Side-chain replacements in a minibinder against a cupredoxin

The target is a cupredoxin family copper-binding protein from Alphaproteobacteria.

Target sequence: MVTVASVTRAAAPPAAAAVRIDNFTFKDPVVTVKPGTTVTWTNGDDIPHTVVSKDGAFKSKVLDTGDRFSFTFAKPGKFGYYCSLHPHMTGTIIVRA

Starting binder sequence: NERIRKSLKKYASAYMSGEKSEEKREELRKYYKAGDLRKIAEFLLEEIDSPEFEEGYARYMAIMRGRDEKEAAKEFREKREEIRENIRENLKQL

Predicted complex (target, then binder):
Amino acid sequence: MVTVASVTRAAAPPAAAAVRIDNFTFKDPVVTVKPGTTVTWTNGDDIPHTVVSKDGAFKSKVLDTGDRFSFTFAKPGKFGYYCSLHPHMTGTIIVRA
Amino acid sequence: NERIRKSLKKYASAYMSGEKSEEKREELRKYYKAGDLRKIAEFLLEEIDSPEFEEGYARYMAIMRGRDEKEAAKEFREKREEIRENIRENLKQL
């Protein structure tokens, strides 16, 4: 068990996770994070991509090479997303406490 | 040649905007990952008459250029031979 009750829990760094876009793919296509995690997508391809949620919660602009897009997942759930330019490129963020 | 690389990768991105066969997408991704411009051009020439290319071009233009998707599809059909010749010329210079 984590020592949550050990007097005072120091402020943890903001939870963060990364998804790389490479070769028309989201790497890793399924990522599990805790509520409050900020996920950052980075386009590693030399062609443009987007990150668009299936439920409408987020939609990036067109990401050129090296561009980043971030979203903070506050609630538990299963959040599918895709590239609108290349709809076969899909991924899922699983948010669990 | 950077101009040729950008042109061929743009058409490859447009092709990949189509929702067709996983096998075709996997093949093109292999050439893209390798940076094999000659193989990309040859693949695109083989696929220039496919419904995937037209569909992909239309989606690409709609998102990248704000074009109406039906108009972009029509434009592709009208310019198919011009695009074919462009890719052929690029291939000759590789």

Every structure and binding outcome here is a computed prediction, and none has been measured.

The first candidate makes three replacements in the starting binder, our initial template: S17→L, Y32→E and I63→L. S17 hydrogen-bonds to the backbone of target L85, and I63 rests against target S84 and L85. Y32 lies against target N23, F24 and I47 and hydrogen-bonds to target D46. Predicted binding suffers greatly. No reliable bound arrangement emerges, so the blame cannot be divided, although trading an aromatic ring for a negative charge near an aspartate is a plausible problem.

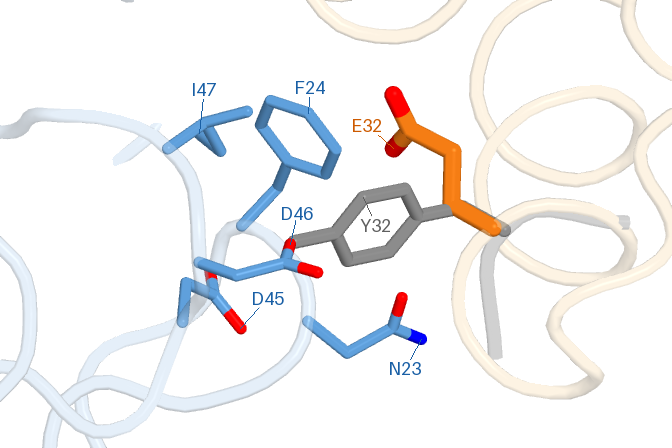
Y32→E, overlaid on the earlier design's pose, with the old side chain gray, the new one orange and target N23, F24, D45, D46 and I47 blue. Only one of the repeated predictions is pictured each time, with dashes for its possible hydrogen bonds; the text follows the consensus of the predictions, so the two can differ.

Next comes S13→T in helix 1, where serine touches target I47 and hydrogen-bonds to target H86 through both backbone and side chain. Against the template, the computed outcome is a large loss. Threonine touches both residues but makes neither bond, and binder Y32 loses its bond to the backbone of target D46. The added methyl group probably disturbs a close polar fit.

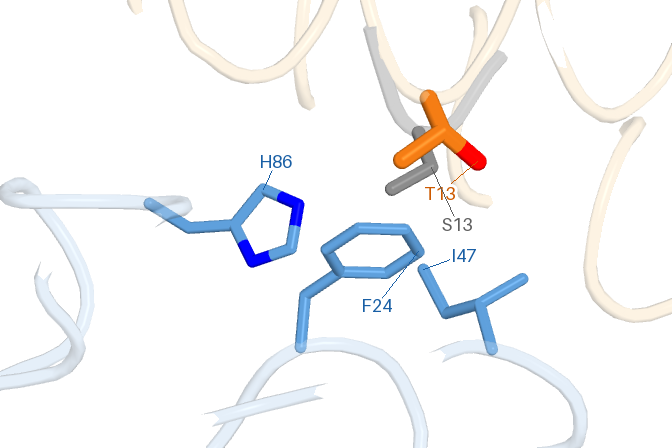
S13→T beside target F24, I47 and H86.

R25→Y, Y32→L and M64→L come together. In helix 2, R25 leans on target H88 and Y32 covers target N23, F24 and I47; in helix 4, M64 meets target P48, V62 and L85. The binder ends up with about the same predicted affinity. Y25 keeps its contact and bonds to the backbone of target F24, L32 touches only that phenylalanine, and L64 lets go of target L85. Binder K9 also reaches target I47. Gains and losses may cancel.

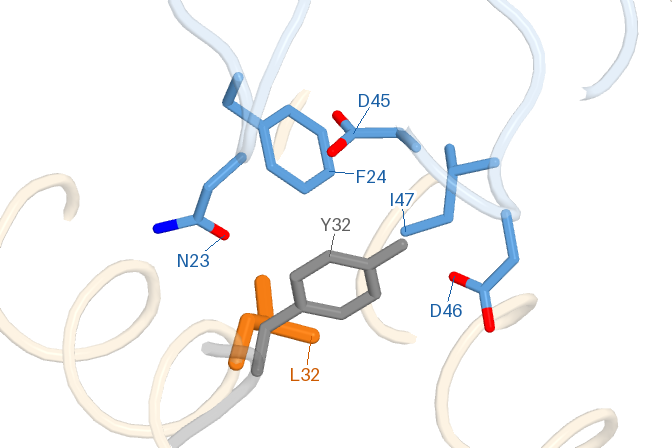
Y32→L beside target N23, F24, D45, D46 and I47.

K9→M changes a helix 1 lysine that lies against target D46 and forms a salt bridge with it. There is reason to expect stronger binding, and this candidate becomes the template. Methionine contacts target D46 and I47, while binder Y32 gains a hydrogen bond to target D45 and packing against target D46. Nonpolar contact here seems worth more than the salt bridge.

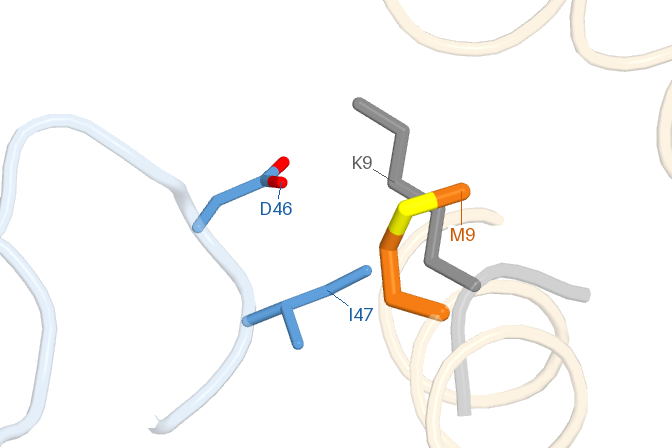
K9→M beside target D46 and I47.

S21→P alters a binder loop residue with no lasting target contact. Predicted binding is essentially unaffected. Proline makes no lasting contact either, and the template keeps serine.

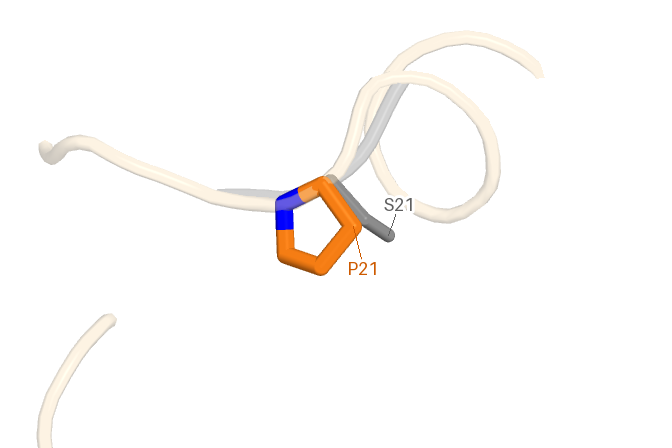
S21→P, with no target residue near enough to draw.

M64→R puts a charge where the binder's methionine touches target P48, V62 and L85. The computed outcome is a wash. Arginine keeps the first two contacts and exchanges the third for a salt bridge to target D64, apparently an even trade.

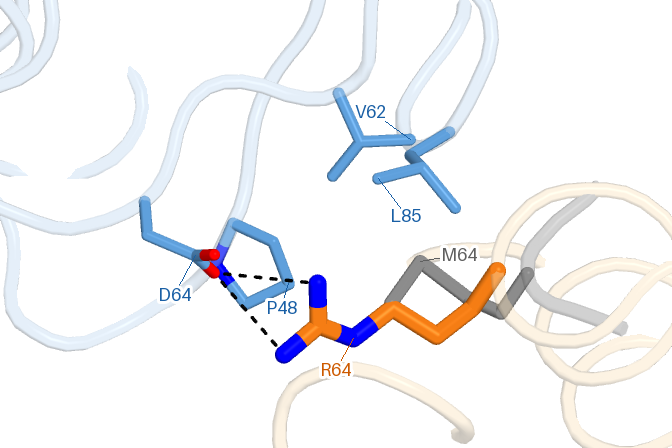
M64→R beside target P48, V62, D64 and L85.

K20→P changes another binder loop residue without a persistent target contact. The binder is predicted to bind better, and P20 joins M9 in the template. Proline also makes no steady contact, so contacts do not explain the gain. Its ring restricts the backbone and may steady the loop in a useful shape, an effect that would have to depend on position, given the result at 21.

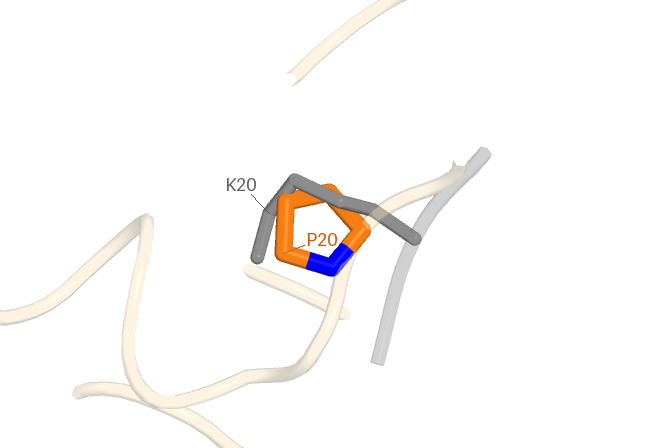
K20→P, with no target residue near enough to draw.

The next candidate combines S13→V, S17→M and I63→Y. The serines hydrogen-bond to target H86 and L85 respectively, and I63 touches target S84 and L85. There is reason to expect far weaker binding, and the binder cannot be placed on the target with confidence. Losing both serine hydroxyls is a likely cause, consistent with the sensitivity of position 13, but the bulky tyrosine may contribute.

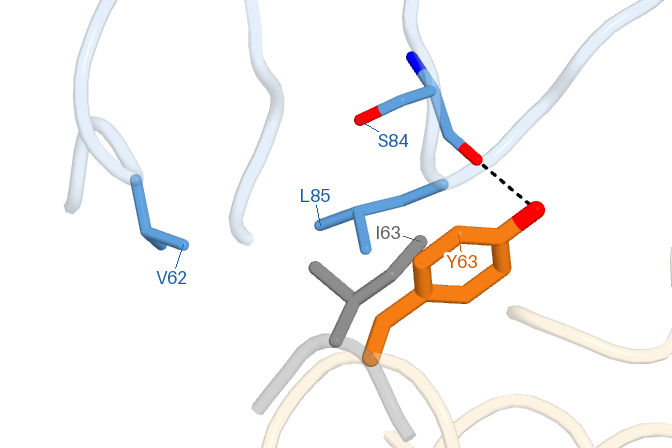
I63→Y beside target V62, S84 and L85.

I63→V alone shortens the helix 4 side chain that meets target S84 and L85. Modelled binding is about unchanged. Valine retains only the leucine contact, suggesting that the one with target S84 is dispensable.

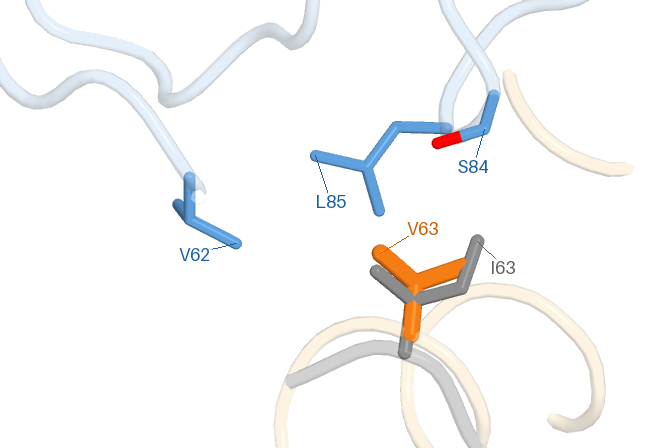
I63→V beside target V62, S84 and L85.

R25→Y now appears by itself, replacing the arginine that leans on target H88. Compared with the template, the predicted outcome is a loss. Tyrosine again touches that histidine and bonds to the backbone of target F24. Elsewhere, the backbone of binder P20 bonds to target H88 and binder K33 reaches target N23, but binder R59 leaves target P87. These contacts do not readily explain the loss. The earlier neutral candidate with Y25 had companion replacements and a different template, which may have masked a cost.

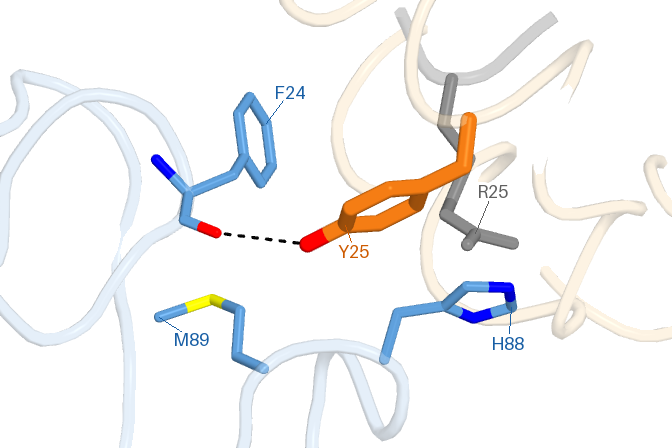
R25→Y beside target F24, H88 and M89.

R5→N replaces a helix 1 arginine that forms a salt bridge with target D46. The binder is expected to bind about as well as before. Asparagine only grazes the aspartate, so this bridge seems to add little, as is common for ion pairs exposed to water.

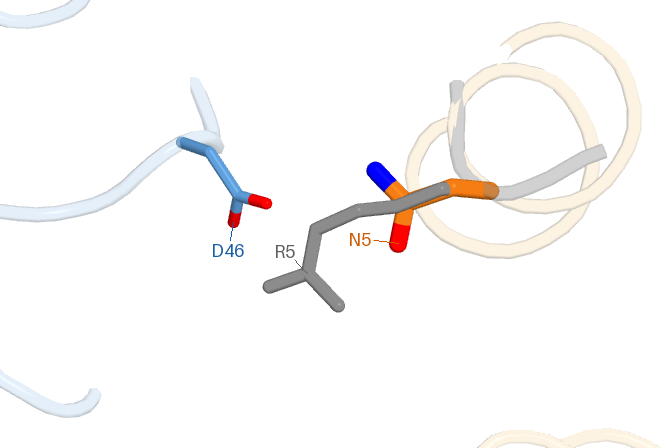
R5→N beside target D46.

R5→K, R59→E and M64→I are tried together. R5 pairs with target D46, R59 rests on target L85 and P87, and M64 covers target P48, V62 and L85. There is reason to expect weaker binding. K5 and I64 preserve their predecessors' contacts, whereas E59 merely brushes target S84. The glutamate's charge or the isoleucine's branched shape could be responsible, but neither is tested alone.

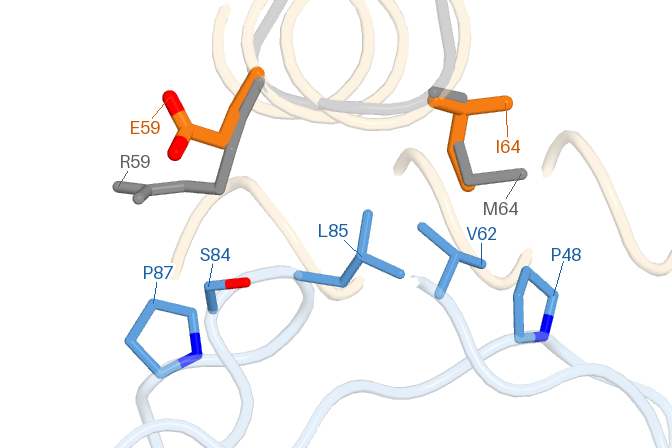
M64→I and R59→E beside target P48, V62, S84, L85 and P87.

R59→K keeps the positive charge at the helix 4 position touching target L85 and P87. Predicted binding holds roughly level. Lysine has no persistent target contact, which suggests that the arginine's packing is not essential.

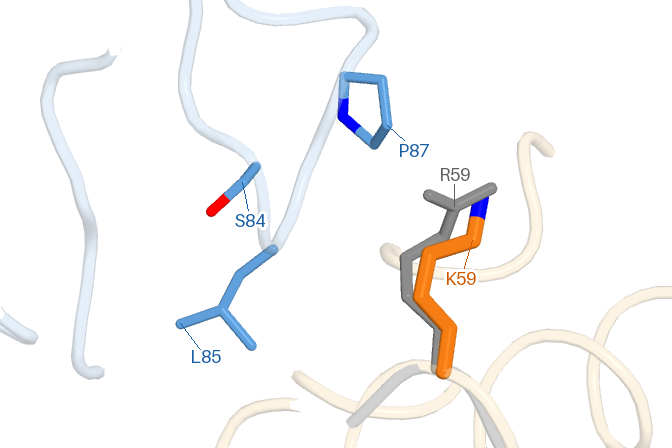
R59→K beside target S84, L85 and P87.

Another candidate carries E19→I, R29→F and R59→L. Loop residue E19 touches target P87, and R59 touches target L85 and P87. R29, in helix 2, lies along target N23 and F24 and hydrogen-bonds to target T25 and the backbone of target N23. The computed outcome is a large loss. I19 keeps its contact, L59 makes only glancing ones, and F29 retains the packing without the hydrogen bonds. Those missing bonds are the likeliest explanation, though the replacements are not separated.

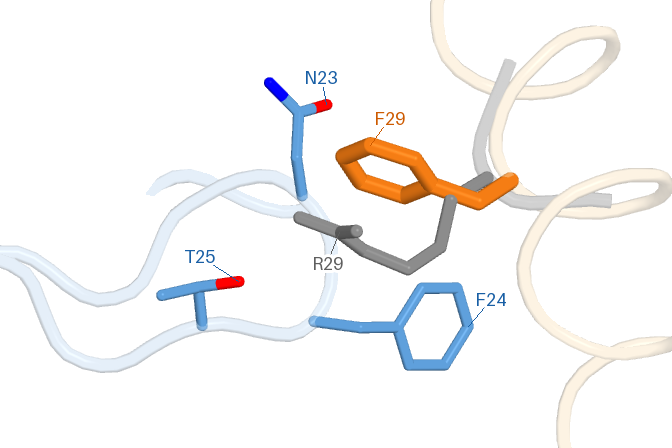
R29→F beside target N23, F24 and T25.

M16→L changes a helix 1 methionine that sits against target F24. The binder ends up with worse predicted binding. Leucine still touches the ring, so the contacts offer no clear cause; perhaps a flexible, unbranched chain fits the space better.

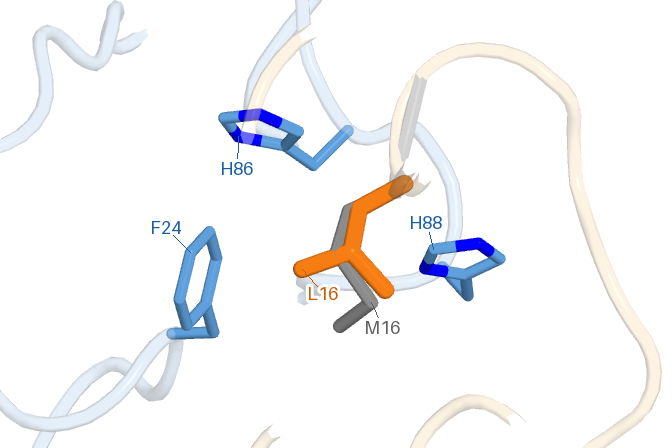
M16→L beside target F24, H86 and H88.

M9→Y, A14→I and E19→V come as a set. M9 touches target D46 and I47, A14 in helix 1 has no lasting target contact, and E19 meets target P87. There is reason to expect stronger binding, and all three enter the template. Each position keeps the same partners, with I14 still having none, while binder Y32 loses its packing and side-chain hydrogen bond with target D46. Broader coverage by tyrosine, a nonpolar neighbor for the target's proline or better packing within the binder could each help, but none can be credited alone.

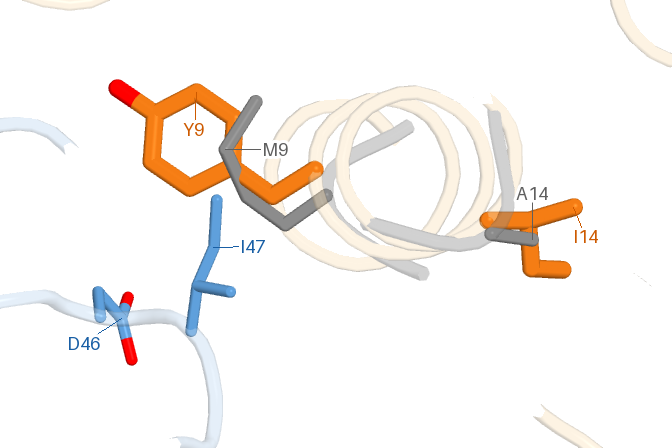
M9→Y and A14→I, shown with target D46 and I47.

R59→W puts a large aromatic group where the binder's arginine rests on target L85 and P87. Predicted binding is much the same, and arginine stays. Tryptophan instead hydrogen-bonds to the backbone of target S84, and binder Y60 picks up target L85, seemingly an equivalent arrangement.

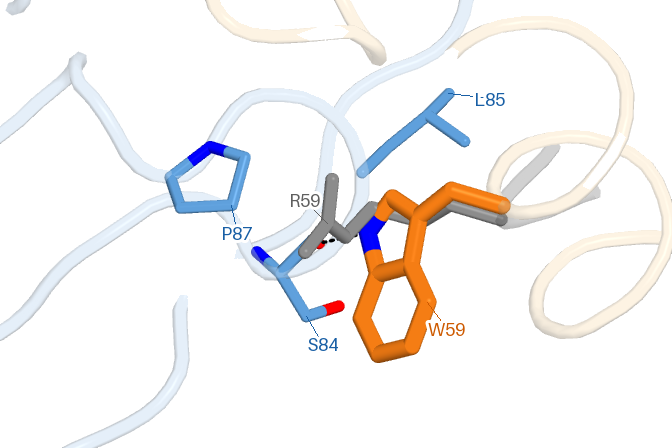
R59→W beside target S84, L85 and P87.

The best design in the series carries K9→Y, A14→I, E19→V and K20→P. It is predicted to bind far better than the start, with a confidently modelled interface.

Final binder sequence: NERIRKSLYKYASIYMSGVPSEEKREELRKYYKAGDLRKIAEFLLEEIDSPEFEEGYARYMAIMRGRDEKEAAKEFREKREEIRENIRENLKQL

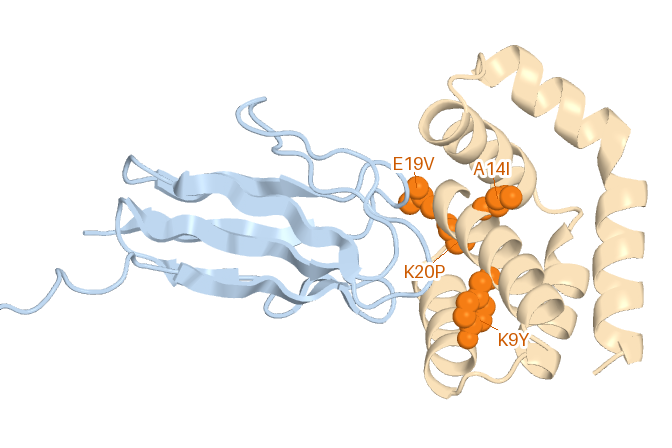
The final complex, with the target pale blue, the binder pale orange and side chains that differ from the start as orange spheres.

Against this target, the predictions favor well-placed hydrogen bonds surrounded by nonpolar packing. The clearest preference is for serine at binder position 13, bonding to target H86, where even threonine is costly. Methionine is preferred to leucine at 16, against target F24, and arginine to tyrosine at 25, against target H88. Position 9 favors a large uncharged side chain over target D46 and I47. Proline suits loop position 20, and I14 and V19 are favored in company with Y9.

On evidence from combined replacements only, it is prudent to keep binder S17 bonding to target L85 and binder R29 bonding to target N23 and T25, to keep tyrosine or another hydrophobic residue at 32, and to avoid glutamate at 32 or 59. The predictions allow more freedom elsewhere in the binder, accepting asparagine at 5, lysine or tryptophan at 59, valine at 63 and arginine at 64, though none of these improves predicted binding.